# Designing a helical minibinder against avian S100A13

The target was avian S100 calcium binding protein A13, a member of the EF-hand family. The site was a largely helical surface, with aliphatic and aromatic side chains bordered by charged ones.

Target sequence: MAAAELTELELAIEKLVTTFLSHAGQEGRKGTLTASEFRDLVQLQLPNLMKDVPSLEEKMQELDVNKDEELKFSEYWRLMGELAKAIRREKAGKK

Starting 76-residue minibinder: SEEDEILEMVVREGLRIIEEAERRLERAGYSERAWMRFERILRRLAALLILAALGLPSRREARRVFRRSRRAVEQI

Computed backbone of the complex, before any changes:
């Protein structure tokens, strides 16, 4: 019971949230990503989807609406929305 | 397309819900109970976002998730 396997979709849902939470709060405020944590997250978890982003520093500045040099989950959510739209657009364009 | 419009709505409305949840989590001092409620909301919205990226939910289904999530935010 306790070690029940998750389906791939359930794993994807869990990974979206836990990817942020596992990188956030290691050196900065609880529940946020510093610039180094954001870079680590992108390099370890999103290398293919973010490979064409020329400057992660500039990307973080775009996402950091509050300009406090840390990203909350809401700002990460914006990135997830951008990637979801890009994935849909790529699939539509290939067809 | 309708699927793209639904994804846009999910991103926009999800953002508003998460921002309010973050404000409430901060006011609750990041207590364990508030964190658990916050994480549950994040998981519900993440599920909706993933489904919307696949073009699967209807507008009505998405709005139902928003209503449930807003109620959960009030509990933080």
């Amino acid at each position: 019971m306790a070690a029940a396997e998750l389906t791939e979709l359930e794993l994807a849902i869990e990974k979206l949230v836990t990817t942020f939470l596992s990188h956030a709060g290691q050196e900065g405020r609880k529940g946020t990503l510093t610039a180094s944590e954001f870079r680590d997250l992108v390099q370890l978890q999103l290398p293919n989807l973010m490979k064409d982003v020329p400057s992660l520093e500039e990307k973080m500045q775009e996402l950091d609406v509050n300009k406090d040099e840390e990203l909350k989950f809401s700002e990460y959510w914006r990135l997830m929305g951008e990637l979801a739209k890009a994935i849909r657009r790529e699939k539509a364009g290939k067809k | 397309s309708e699927e793209d419009e639904i994804l846009e709505m999910v991103v926009r409305e999800g953002l508003r819900i998460i921002e309010e949840a973050e404000r409430r989590l901060e006011r609750a001092g990041y207590s364990e109970r508030a964190w658990m409620r916050f994480e549950r909301i994040l998981r519900r919205l993440a599920a909706l976002l993933i489904l919307a990226a696949l073009g699967l939910p209807s507008r009505r289904e998405a709005r139902r998730v928003f209503r449930r999530s807003r109620r959960a935010v009030e509990q933080i």

All structures and effects on binding were computed with a model, not measured. Each trial was built on and compared with the parent sequence, meaning the best design up to that point.

## 1. Glutamate 3 to phenylalanine

Replacing glutamate 3 with phenylalanine left predicted binding unchanged. In the binder's first helix, Glu3 had only grazed target Arg88. The ring rested against that arginine, but binder Ala53 lost contact with target Ala84, and the replacement was not kept.

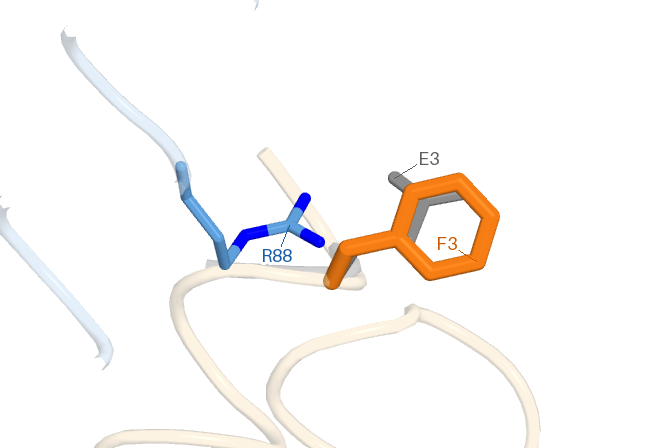
Glutamate 3 (gray) to phenylalanine (orange), with target Arg88 in blue. Only one of the repeated predictions is pictured each time, with dashes for its possible hydrogen bonds; some don't hold up in repeat predictions, and the text doesn't count them.

## 2. Aspartate 4 to glutamate

Changing aspartate 4 to glutamate made little difference to the ranking, so the parent sequence stayed. The longer acid gave up a salt bridge to target Arg88 and merely brushed Arg88 and Arg89, suggesting that this first-helix bridge was dispensable.

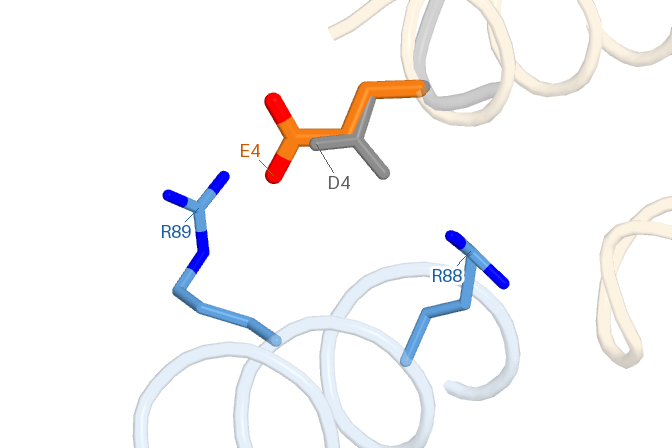
Aspartate 4 to glutamate, beside target Arg88 and Arg89.

## 3. Leucine 49 to histidine

With leucine 49 changed to histidine, predicted binding was weaker. This second-helix position still touched target Trp77 and Met80 and added a hydrogen bond to the Gly81 backbone, but binder Leu15, Trp35 and Ala53 each lost a contact. A rigid ring may have fitted this hydrophobic patch less well than leucine.

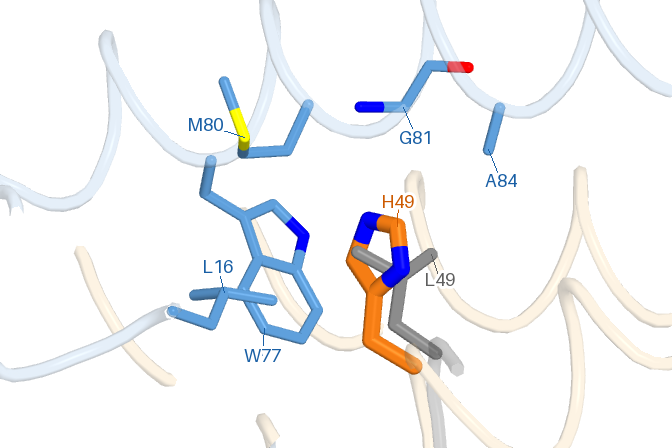
Leucine 49 to histidine, among target Trp77, Met80 and Gly81.

## 4. Positions 43, 45 and 49

Arginine 43 to lysine, leucine 45 to isoleucine and leucine 49 to tyrosine together ranked worse. Lys43 preserved the salt bridge to target Glu14, and Ile45 stayed against target Trp77. Tyr49 additionally reached target Leu16 and Ala84 and hydrogen-bonded to the Met80 backbone. A ring at 49 was again a suspect, though its effect was not isolated.

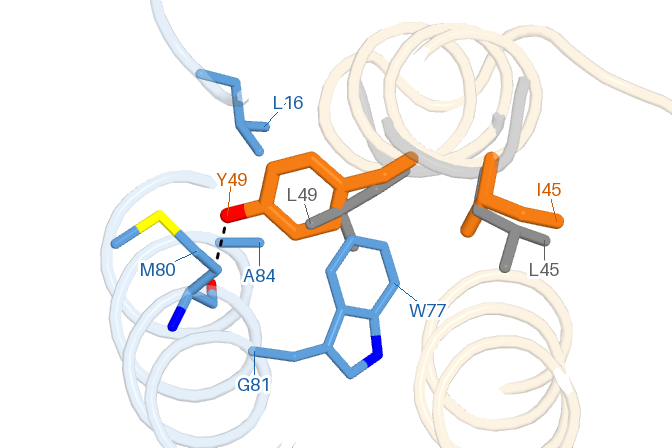
Leucine 49 to tyrosine and leucine 45 to isoleucine, with target Leu16, Trp77, Met80 and Ala84.

## 5. Positions 15 and 19

Leucine 15 to isoleucine, paired with glutamate 19 to arginine, improved predicted binding, and both first-helix replacements entered the parent sequence. Ile15 retained leucine's packing against target Trp77 and Arg78 but left Ser74. Arg19, like the glutamate before it, only skimmed the target. These contacts did not explain the gain.

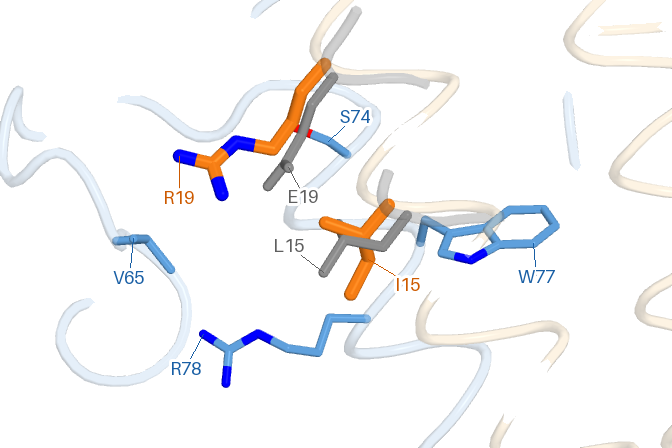
Leucine 15 to isoleucine and glutamate 19 to arginine, near target Val65, Ser74, Trp77 and Arg78.

## 6. Positions 43, 47 and 51

After arginine 43 to glutamate, alanine 47 to histidine and leucine 51 to arginine, computed binding went down sharply. Position 43 lost its salt bridge to target Glu14, position 47 left target Ile13, and Arg51 found no lasting partner. Binder Glu8 also lost its bridge to target Lys85. Charge repulsion near Glu14 and added bulk at 47 were both plausible causes.

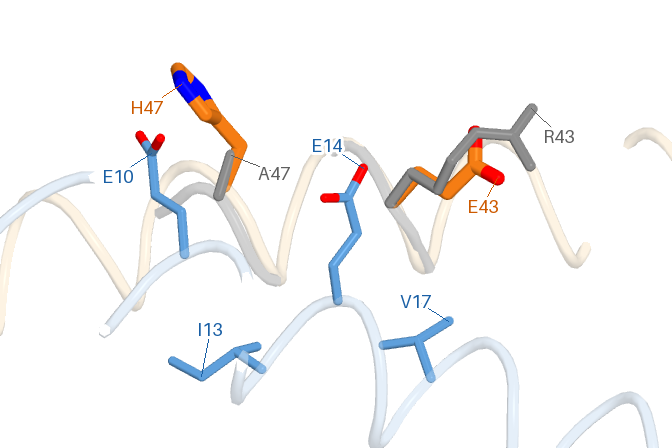
Arginine 43 to glutamate and alanine 47 to histidine, with target Glu10, Ile13, Glu14 and Val17.

## 7. Positions 19 and 39

Arginine 19 to leucine with glutamate 39 to valine ranked level with the parent sequence and was not adopted. Leu19 settled against target Ser74, while Val39 touched target Leu21 as glutamate had. Extra hydrophobicity here brought no evident benefit.

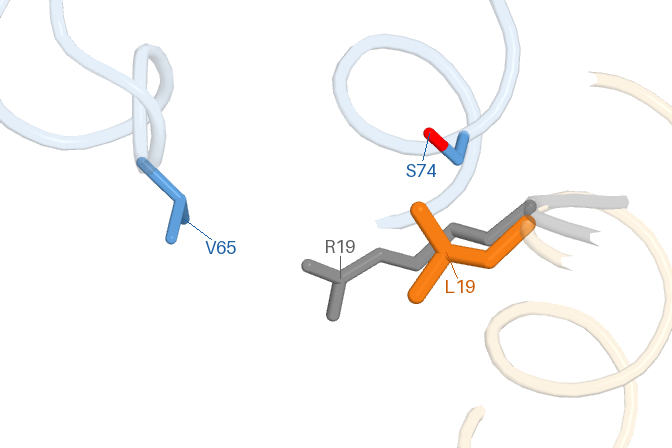
Arginine 19 to leucine, near target Val65 and Ser74.

## 8. Isoleucine 18 to phenylalanine

Changing isoleucine 18 to phenylalanine reduced predicted binding. Both side chains lay against target Phe73, Ser74 and Trp77, but with the ring present, binder Ile15 lost contact with Trp77. The larger residue may have crowded its neighbour one helical turn away.

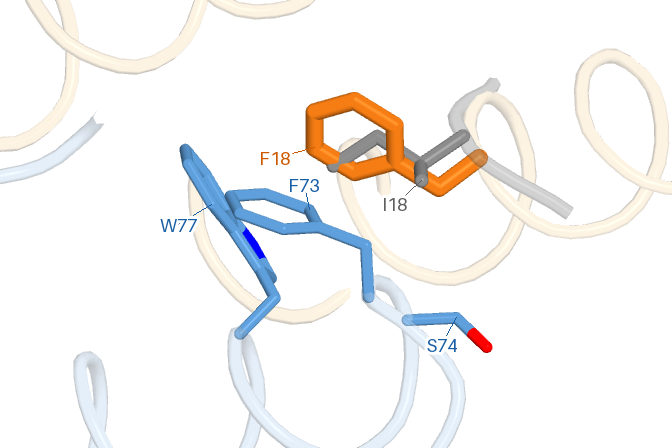
Isoleucine 18 to phenylalanine, with target Phe73, Ser74 and Trp77.

## 9. Positions 46 and 47

Alanine 46 to phenylalanine plus alanine 47 to isoleucine was far inferior by the score. Ala46 had touched target Leu16, whereas Phe46 also reached Val17, Tyr76, Trp77 and Met80. Ile47 remained on target Ile13, and binder Ile50 lost target Ala12. The added contacts did not pay off, perhaps because small residues let the second helix sit closer.

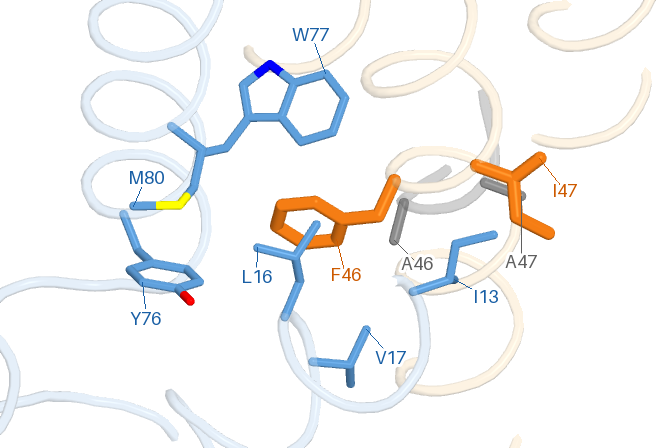
Alanine 46 to phenylalanine and alanine 47 to isoleucine, among target Ile13, Leu16, Tyr76 and Trp77.

## 10. Glutamate 8 to aspartate

Computed binding held steady on changing glutamate 8 to aspartate, and the parent sequence was retained. The shorter acid still formed the salt bridge to target Lys85, so either length apparently served.

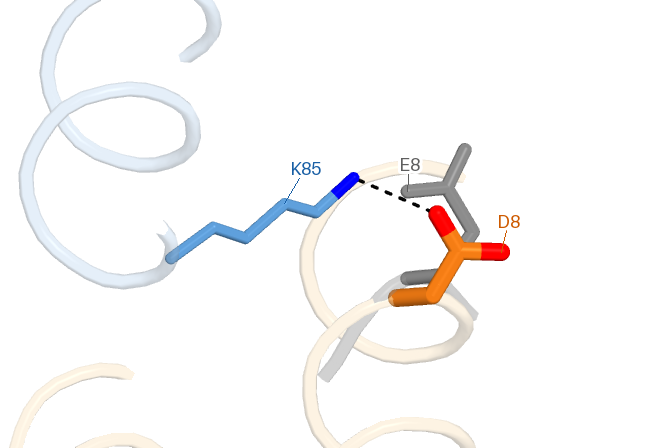
Glutamate 8 to aspartate, beside target Lys85.

## 11. Alanine 53 to leucine

Alanine 53 to leucine made predicted binding stronger and was carried forward. Near the end of the second helix, alanine had offered only a backbone hydrogen bond to target Arg88. Leucine kept it and reached target Ala84 and Ile87, probably covering hydrophobic surface that a methyl group could not.

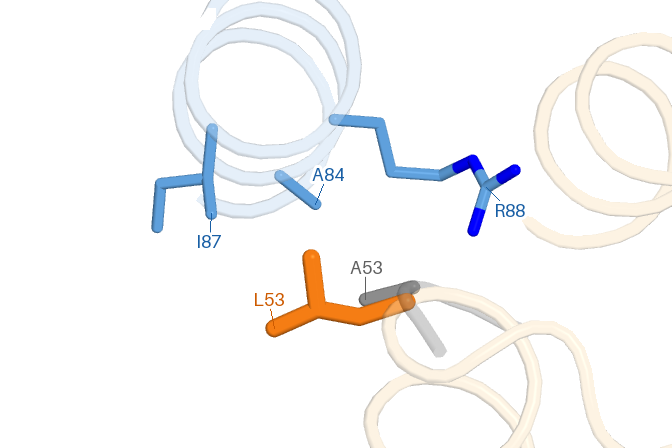
Alanine 53 to leucine, with target Ala84, Ile87 and Arg88.

## 12. Positions 42, 54 and 55

Leucine 42 to serine, leucine 54 to phenylalanine and glycine 55 to asparagine ranked far worse together. Ser42 still touched target Val17 and Phe73, Phe54 remained peripheral, and Asn55, in a loop, gained a hydrogen bond to target Arg88. Putting small, polar serine between hydrophobic partners was a likely cost, although losing the flexible glycine could also have mattered.

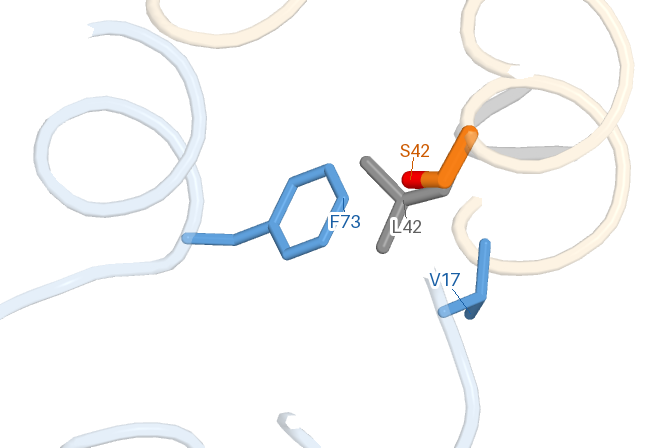
Leucine 42 to serine, with target Val17 and Phe73.

## 13. Positions 22 and 49

With glutamate 22 to methionine and leucine 49 to phenylalanine, computed binding went down. Methionine could not reproduce glutamate's hydrogen bonds to the target's Ser74 side chain and Phe73 and Ser74 backbone. Phe49 touched more of the target, but binder Ile15 lost target Trp77 and binder Leu53 lost target Ile87. Either replacement could have been responsible.

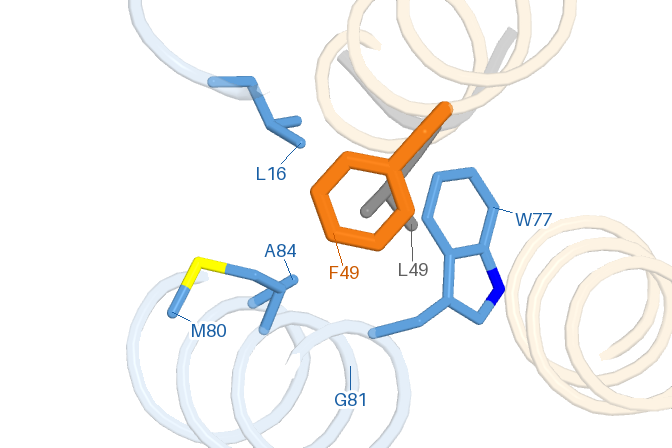
Leucine 49 to phenylalanine, among target Leu16, Trp77, Met80 and Ala84.

## 14. Positions 8, 30 and 35

Glutamate 8 to aspartate, tyrosine 30 to glycine and tryptophan 35 to glutamate gave a design superior by the score, which became the parent sequence. Glu35 formed a salt bridge with target Lys30, where tryptophan had simply leaned against it. Asp8 kept its bridge to target Lys85, and Gly30 dropped a faint loop contact. Since Asp8 alone had been neutral, the new charge pair was a plausible explanation, though Gly30 may have contributed.

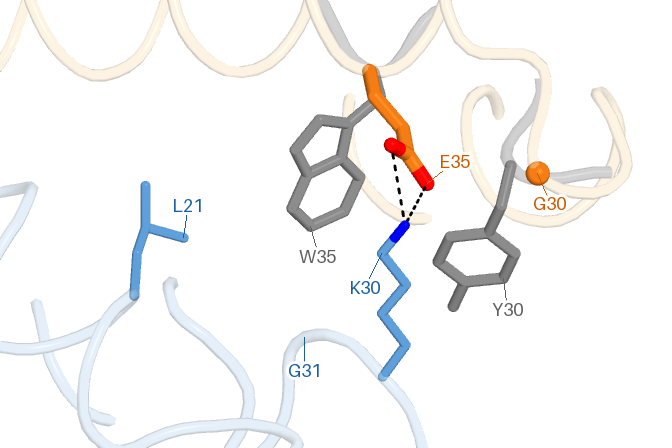
Tryptophan 35 to glutamate and tyrosine 30 to glycine, near target Leu21, Lys30 and Gly31.

## 15. Positions 8 and 45

Aspartate 8 to histidine with leucine 45 to asparagine left predicted binding essentially unchanged, and neither was kept. His8 exchanged the salt bridge to target Lys85 for a hydrogen bond, and Asn45 still touched target Trp77. Both positions seemed tolerant, although a new bridge from binder Glu26 to target Lys72 may have offset a loss.

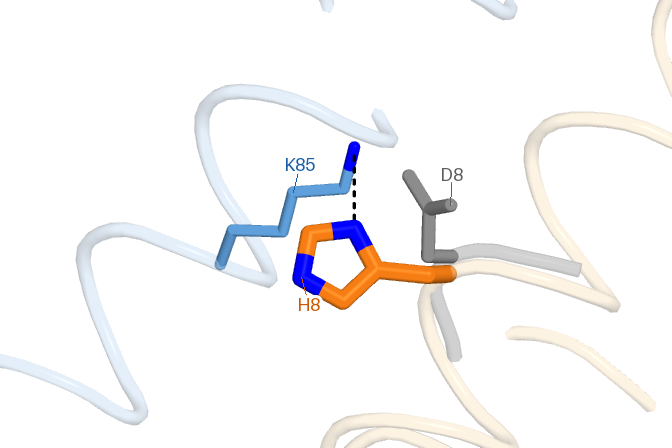
Aspartate 8 to histidine, beside target Lys85.

## 16. Positions 15, 35 and 43

Isoleucine 15 to histidine, glutamate 35 to tryptophan and arginine 43 to lysine weakened predicted binding. His15 lost contact with target Trp77, and Trp35 gave up the salt bridge to target Lys30. Lys43 preserved arginine's contacts with target Glu14 and Val17, making the other two replacements likelier causes.

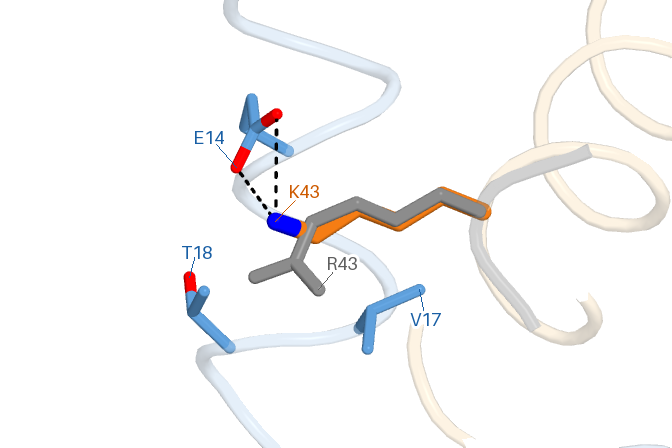
Arginine 43 to lysine, with target Glu14, Val17 and Thr18.

## The final design and what the predictions favored

The best design came from trial 14 and ranked far better than the start, with a confidently predicted interface. It carried Asp8, Ile15, Arg19, Gly30, Glu35 and Leu53.

Final sequence: SEEDEILDMVVREGIRIIREAERRLERAGGSERAEMRFERILRRLAALLILALLGLPSRREARRVFRRSRRAVEQI

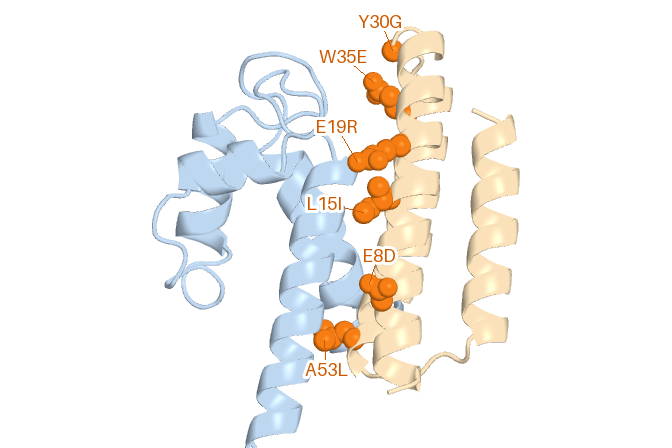
The final complex, with the target pale blue, the binder pale orange and side chains that differ from the start as orange spheres.

The predictions favored an aliphatic face spread over two binder helices. Ile15, Ile18 and Leu49 gathered around target Trp77, while Leu42, Ala46, Ala47 and Ile50 lined the target helix spanning Ala12 to Val17. Binder Leu7 and Val11 extended that face, and leucine at 53, reaching target Ala84 and Ile87, was the only replacement shown to help alone.

Around this core, the favored design had complementary polar residues: Glu22 hydrogen-bonding to target Phe73 and Ser74, an acid at 35 facing target Lys30, and arginine at 43 facing target Glu14. Binder positions 3, 4 and 8 were more forgiving.

The predictions argued against rings at binder positions 18 and 49. Combined replacements also cautioned against bulk at 46 and 47, a small polar residue at 42 and an acid at 43. Side chains matched to the available space and charge generally fared better than those that simply touched more of the target.